The target is a carbohydrate kinase PfkB domain-containing protein from Bacillota.

Target sequence: MSHIVVVGSCSMDLVVTSDKRPNAGETVLGKSFKTVPGGKGANQAVASARLGADVYMVGRVGDDAYGQDILSNLETQGVRTSYMKPVTEMESGTAHIILAEGDNSIVVVKGANNEVTPDYVREAFSTIDNIGMVLIQQEIPEETVEAVCAICKKKKSLSF

Starting nanobody sequence: DVQLVESGGGLVHPGGSLRLSCAASGRTSSKYDMGWFRQAPGKDREFVAAISKVDGYTYYADSVQGRFTISRDNDKNSVYLQMNSLKPEDTAVYYCAAGKYAFWLRRERNVQYWGRGTQVTVSS

Predicted complex (target, then binder):
């Protein structure tokens, strides 16, 4: 059985709803708050696993509670997390989302996603066997995207 | 519903060795990674070592790196701490600890289950 390998980002989405967005220096009262595991890489891995694929996620999390929650969610959804290694003394990626006025505003803090490096992905690809497809997004360092593409050309694996 | 039982503590001269054991039991005990903390008299409880049951990766406090070795036996649901080159500063109650991921076991606040502890005394 061949594996799908997803190389990409993981984050915790911090979602606030409010009637309006604050201006600089302004405080507004929000209506609700929730956290939702997210990130384009993690979402694709979960979607692939839900469709019945055998999926590895190759990514990084911080050494915070969000990192633990991100890992737990991936595992619960049937995604293999052996290459979701945490980064010491670094926060997990977060997306700070304000839903207001019929639209959203997002501040992304990449955090540990910046540590998805070319060397990290090369290690993962040297260990994971029987790769049938590689999915990648651009919320990780550009040199890493280039490294994955180069690996896929050498192995003639599908990518993107 | 996880119970942790330590054994192997005792009195040893400086430079000596001891091997601690911790057996985990309970219906969900196989889901947890395990490690060791210690508490010296008058001090806070501190991380010693942890090991992942899935890939065998280990974590050590700087003060024990190179002298202590953590290992596991997944069939027996047990972990072991081999303590070599013991120093008086290693004198403490040693606690077995369990949590979902070994990496996060490095912080006391992430420990979900504790053993009762076993005394290790290093004395001339």
């Amino acid at each position: 059985m061949s594996h799908i390998v997803v190389v990409g980002s993981c984050s915790m989405d911090l979602v606030v709803t409010s009637d309006k967005r604050p201006n600089a220096g302004e405080t507004v009262l929000g209506k609700s708050f929730k956290t939702v595991p997210g990130g384009k890489g993690a979402n694709q891995a979960v979607a692939s696993a839900r469709l019945g694929a055998d999926v590895y996620m190759v990514g990084r999390v911080g050494d915070d509670a969000y990192g633990q929650d991100i890992l737990s969610n991936l595992e619960t959804q049937g995604v293999r997390t052996s290459y979701m290694k945490p980064v010491t003394e670094m926060e997990s990626g977060t997306a700070h989302i304000i839903l207001a006025e019929g639209d959203n505003s997002i501040v992304v803090v990449k955090g540990a996603n910046n540590e998805v490096t070319p060397d990290y992905v090369r290690e993962a690809f040297s260990t994971i066997d029987n790769i049938g497809m590689v999915l990648i997004q651009q919320e990780i360092p550009e040199e890493t995207v280039e490294a994955v593409c180069a690996i896929c050309k050498k192995k003639k694996s599908l990518s993107f | 519903d996880v119970q942790l039982v330590e054994s192997g503590g005792g009195l040893v001269h400086p430079g000596g060795s001891l091997r601690l054991s911790c057996a985990a039991s309970g219906r969900t005990s196989s889901k947890y990674d395990m490690g060791w903390f210690r508490q010296a008299p008058g001090k806070d409880r501190e991380f010693v070592a942890a090991i992942s049951k899935v890939d065998g990766y280990t974590y050590y406090a700087d003060s024990v790196q190179g002298r202590f070795t953590i290992s596991r036996d997944n069939d027996k649901n047990s972990v072991y701490l081999q303590m070599n080159s013991l120093k008086p500063e290693d004198t403490a109650v040693y606690y077995c600890a369990a949590g979902k991921y070994a990496f996060w076991l490095r912080r006391e606040r992430n420990v979900q289950y504790w053993g009762r502890g076993t005394q290790v005394t290093v004395s001339s």

All structures and effects described here come from computation, and none has been measured experimentally.

Round 1 makes K100L and F103I in the binder's CDR3. The starting design has no reliable pose, so neither old residue has known contacts. The pair likely disfavors complex formation. The variant has no clear pose to explain this, and the start remains the parent sequence.

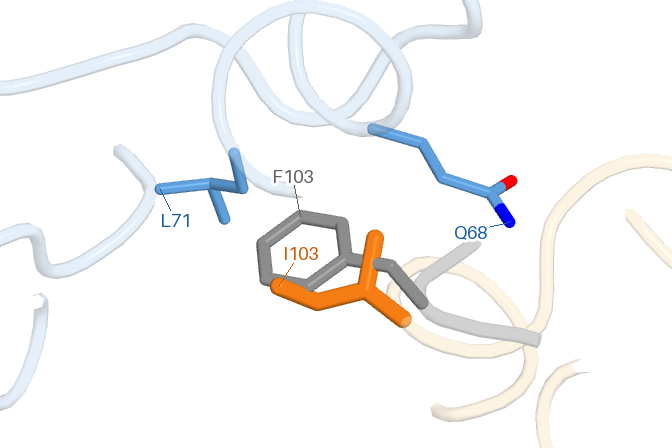
F103I near target Q68 and L71, with the old binder laid onto the new pose (old side chain gray, new orange, target residues blue). Only one of the repeated predictions is pictured each time, with dashes for its possible hydrogen bonds; a bond that most other predictions lack is treated as absent in the text.

Round 2 makes R106K, R107G and N110D, at CDR3 positions without assigned contacts. The variant's affinity is estimated to be lower than that of the parent sequence, so it is dropped. The loop loses positive charge, but no dependable pose shows whether that is the cause.

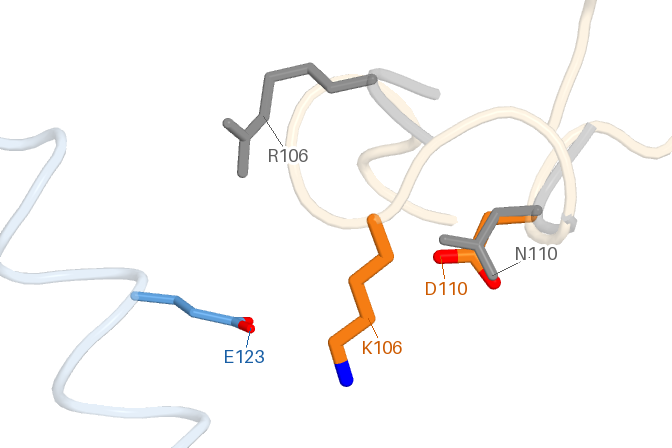
R106K and N110D near target E123, with the old binder laid onto the new pose.

Round 3 makes Y101F and R106L, removing a hydroxyl and a charge whose partners are unknown. The complex is likely looser than with the parent sequence, which stays. Placement is still uncertain, so contacts offer no explanation.

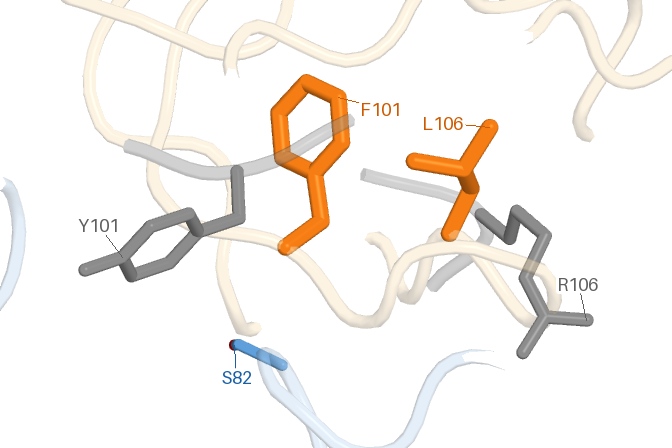
Y101F and R106L near target S82, with the old binder laid onto the new pose.

Round 4 makes K100T, Y101N and R106H, replacing three large CDR3 side chains that have no established contacts. Our model estimates that they diminish binding, and they are discarded. Again no trustworthy pose emerges to say why.

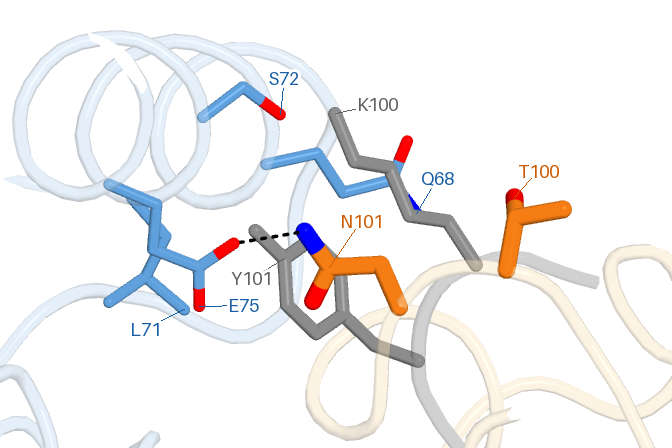
Y101N and K100T beside target Q68, L71, S72 and E75.

Round 5 makes S29A in CDR1, V54R in CDR2 and W104Y in CDR3, all at positions with no known partners. Together they likely favor complex formation by a large margin, and the variant becomes the parent sequence.

A defined pose now appears. Binder R54 hydrogen-bonds to the backbone of target T81 and M84 and rests against T81 and S82. Binder Y104 hydrogen-bonds to the backbone of target G62 and nestles among D63, G67, Q68 and P86, while binder A29 makes no lasting contact. Arginine offers reach and hydrogen-bond donors that valine lacks, and tyrosine may place a donor where tryptophan cannot. Both plausibly anchor the binder, though no edit is tested alone.

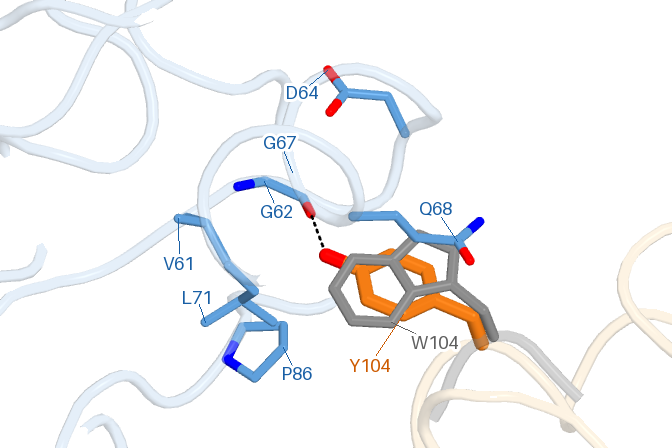
W104Y among target G62, G67, Q68 and P86.

Round 6 makes F103L in CDR3, where the phenyl ring lies against target D63, P86 and T88. Affinity is estimated to be far lower than that of the parent sequence, so F103 stays. The variant loses its defined pose. Leucine is also hydrophobic, which suggests that this surface needs the size or flat face of the ring, a good partner for proline.

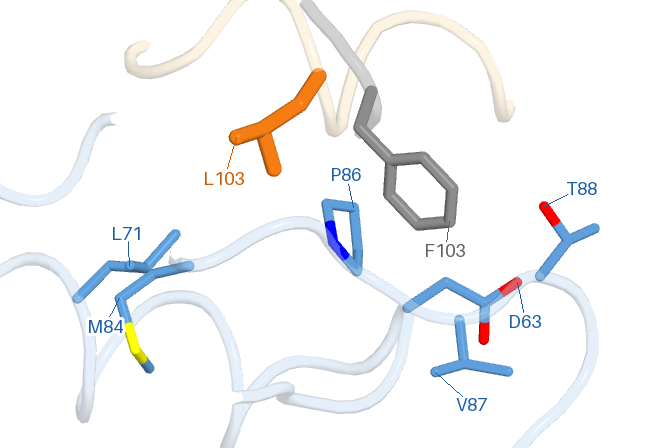
F103L beside target D63, P86 and T88.

Round 7 makes R54Y, Y101V and F103K. Binder R54 holds the target backbone at T81 and M84, and F103 covers target P86. Binder Y101 leans on L71 and E75 of a target helix, hydrogen-bonding to E75 and the S72 backbone. The complex is likely much looser, and the edits are dropped. No reliable pose remains, probably because several anchors change at once.

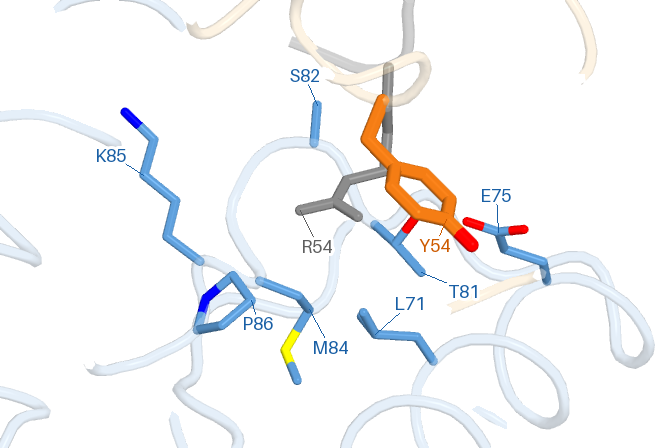
R54Y near target T81, S82 and M84, with the variant laid onto the earlier pose.

Round 8 makes Y104R and R106T. Binder Y104 bonds to the target's G62 backbone, and R106 forms a salt bridge with target D63. Our model estimates that the pair sharply diminishes binding, so the parent sequence stands. The variant cannot be placed with confidence. An arginine at 104 apparently does not make up for losing both the ring and the charge at 106.

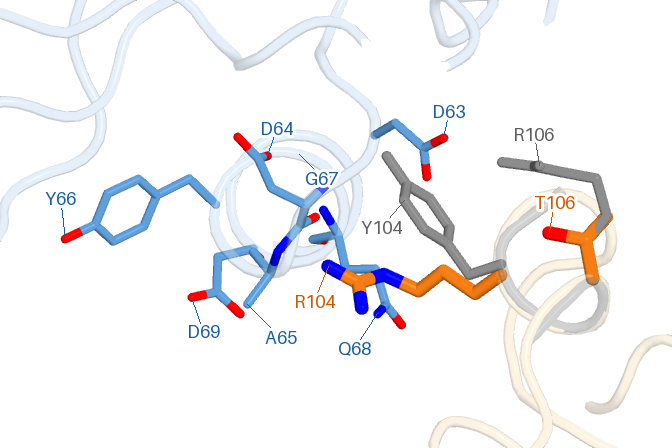
Y104R and R106T near target D63, D64 and Q68, with the variant laid onto the earlier pose.

Round 9 makes D55L, Y104N and N110S. Binder D55, in CDR2, only grazes target S82 and K85, while Y104 lies against target Q68 and N110 hydrogen-bonds to it. The set likely disfavors complex formation strongly and is discarded. The pose becomes uncertain. Asparagine is probably too short to replace the tyrosine, though the other edits may contribute.

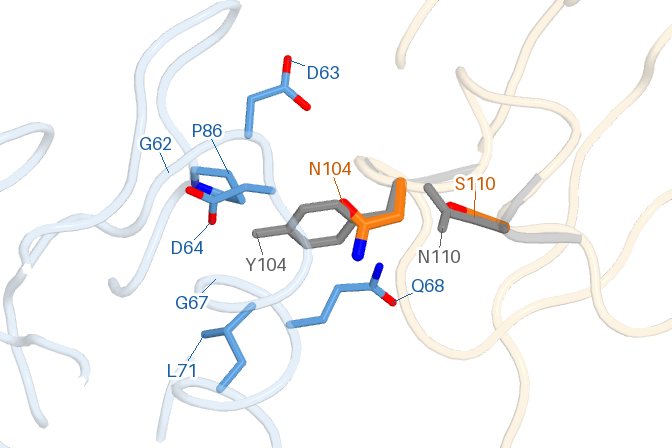
Y104N and N110S near target G62, D63 and Q68, with the variant laid onto the earlier pose.

Round 10 makes Y101R, replacing the tyrosine that meets target L71, S72 and E75. Affinity is estimated to be far below that of the parent sequence, so Y101 is kept.

Binder R101 still touches target L71 and gains a salt bridge with E75, but the bond to S72 is gone. Elsewhere, binder R54 loses its hold on target T81 and M84. The tyrosine may therefore help position the whole binder, and a new charge pair seems a poor trade for that.

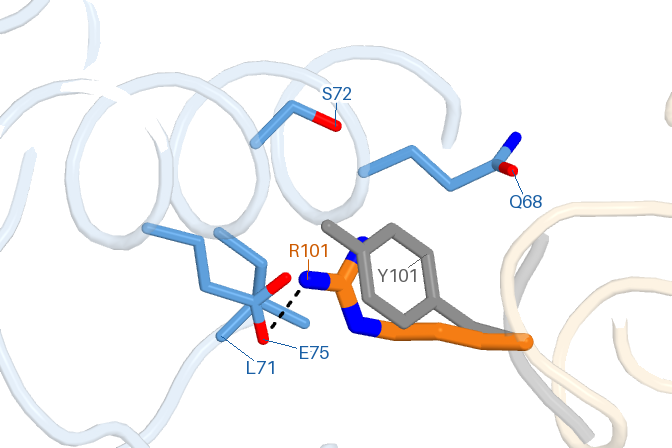
Y101R beside target Q68, L71, S72 and E75.

Round 11 makes Y104H and R107N. Binder Y104 reaches the target's G62 backbone, and R107, like R106, pairs with target D63. The complex is likely far looser than with the parent sequence, which is retained. No convincing pose is found. Histidine may fall short of the backbone, and neutral asparagine cannot keep the salt bridge.

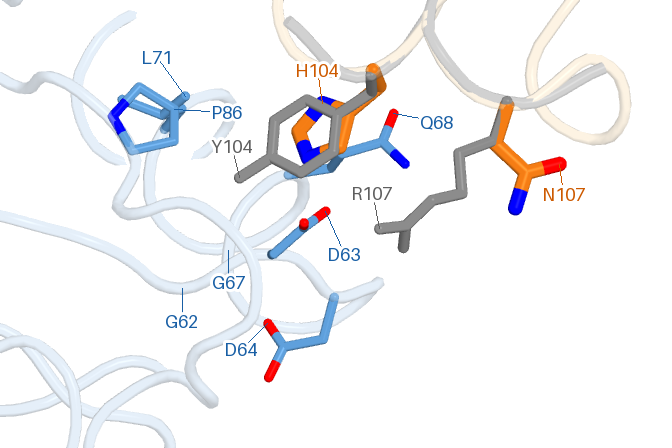
Y104H and R107N near target G62, D63 and D64, with the variant laid onto the earlier pose.

Round 12 makes L105M and Q112N, at CDR3 positions that do not consistently touch the target. Our model estimates that they boost binding, and both enter the parent sequence. Neither new residue makes a steady contact, so the interface does not explain the gain. An effect on loop shape is possible.

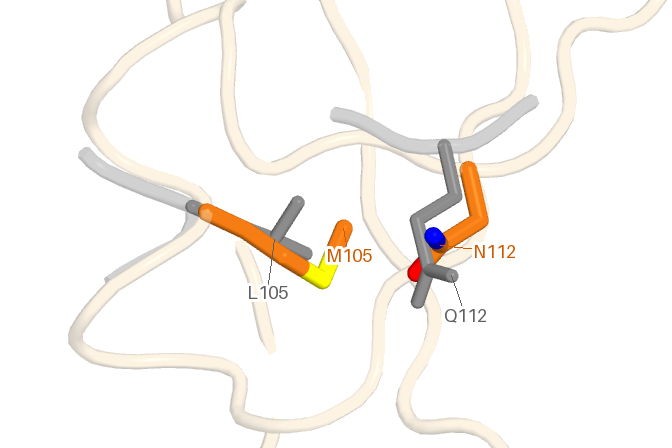
L105M and Q112N, with no target residue close enough to draw.

Round 13 makes Y104L and R106H, changing the binder residues that bond to target G62 and D63, respectively. The pair likely disfavors complex formation heavily and is dropped. The pose is no longer well defined. Leucine has no hydroxyl and histidine is mostly uncharged at neutral pH, so both polar links are presumably lost.

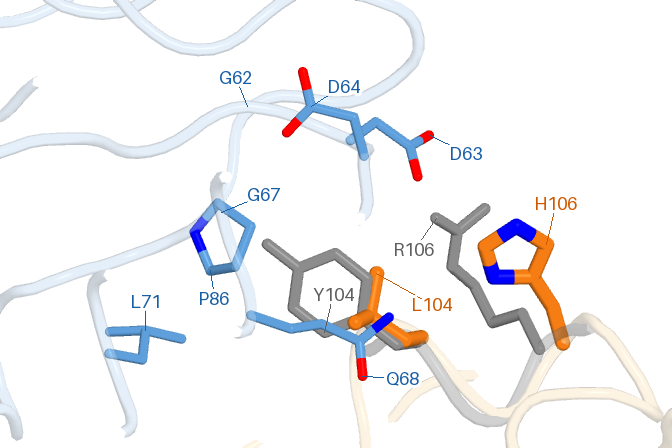
Y104L and R106H near target G62, D63 and Q68, with the variant laid onto the earlier pose.

Round 14 makes Y57D in CDR2, where the tyrosine rests against target K85. Affinity is estimated to be higher than that of the parent sequence, and the edit is carried forward. Binder D57 forms a salt bridge with K85, suggesting that this lysine is better served by an opposite charge than by a ring.

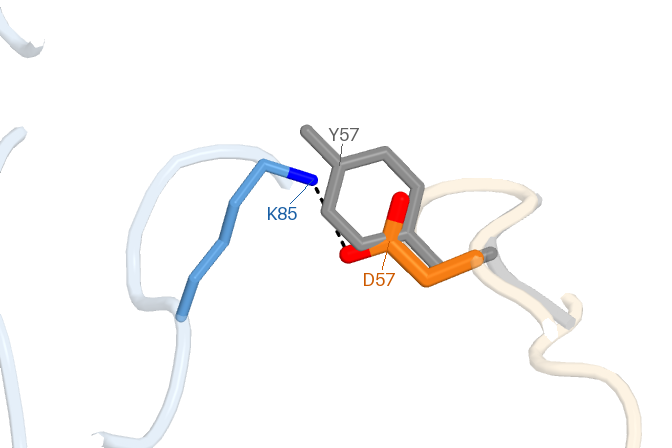
Y57D beside target K85.

Round 15 makes Y101H, F103D and Y104M, replacing the aromatic residues that cover the target helix and the surface around D63 and P86. The complex is likely much looser, and the parent sequence is unchanged. No dependable pose survives. Lost ring packing and an acid placed near target D63 are plausible causes that cannot be separated here.

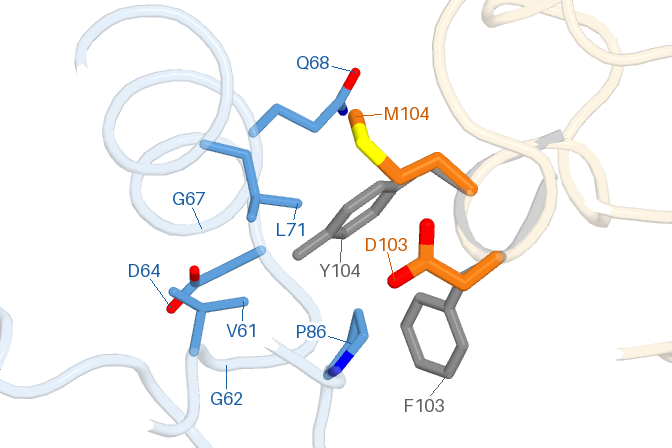
Y104M and F103D near target G62, Q68 and P86, with the variant laid onto the earlier pose.

The best design overall comes from round 14 and carries S29A, V54R, Y57D, W104Y, L105M and Q112N. It has a confidently modelled interface and is predicted to bind far better than the start.

Final sequence: DVQLVESGGGLVHPGGSLRLSCAASGRTASKYDMGWFRQAPGKDREFVAAISKRDGDTYYADSVQGRFTISRDNDKNSVYLQMNSLKPEDTAVYYCAAGKYAFYMRRERNVNYWGRGTQVTVSS

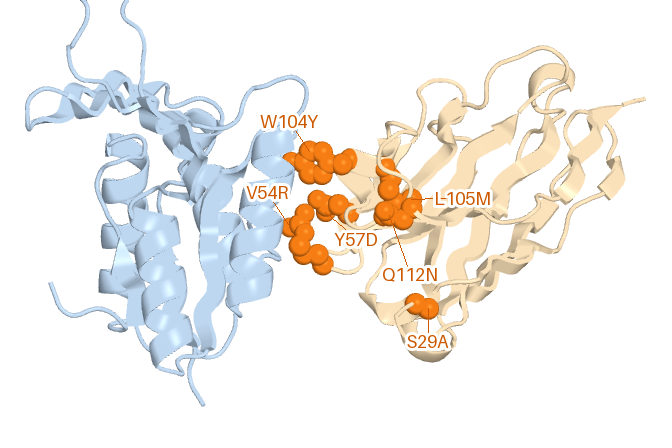
The whole final complex, with the target pale blue, the binder pale orange and side chains that differ from the start as orange spheres.

The predictions favor a binder with an aromatic core in CDR3: Y101 on the target helix at L71, S72 and E75, F103 against target P86 and T88, and Y104 reaching the G62 backbone. Polar side chains surround this core. In CDR2, R54 bonds to the target backbone at T81 and M84, and the acids D55 and D57 pair with target K85. In CDR3, R106 and R107 pair with target D63, while K100 and N110 hydrogen-bond to target S72 and Q68, respectively.

Single edits support tyrosine over arginine at 101, phenylalanine over leucine at 103 and aspartate over tyrosine at 57. The other preferences rest on combined edits and modelled contacts. The predictions argue against trading the core rings for smaller, aliphatic or charged side chains, and against removing the arginines at 54, 106 and 107.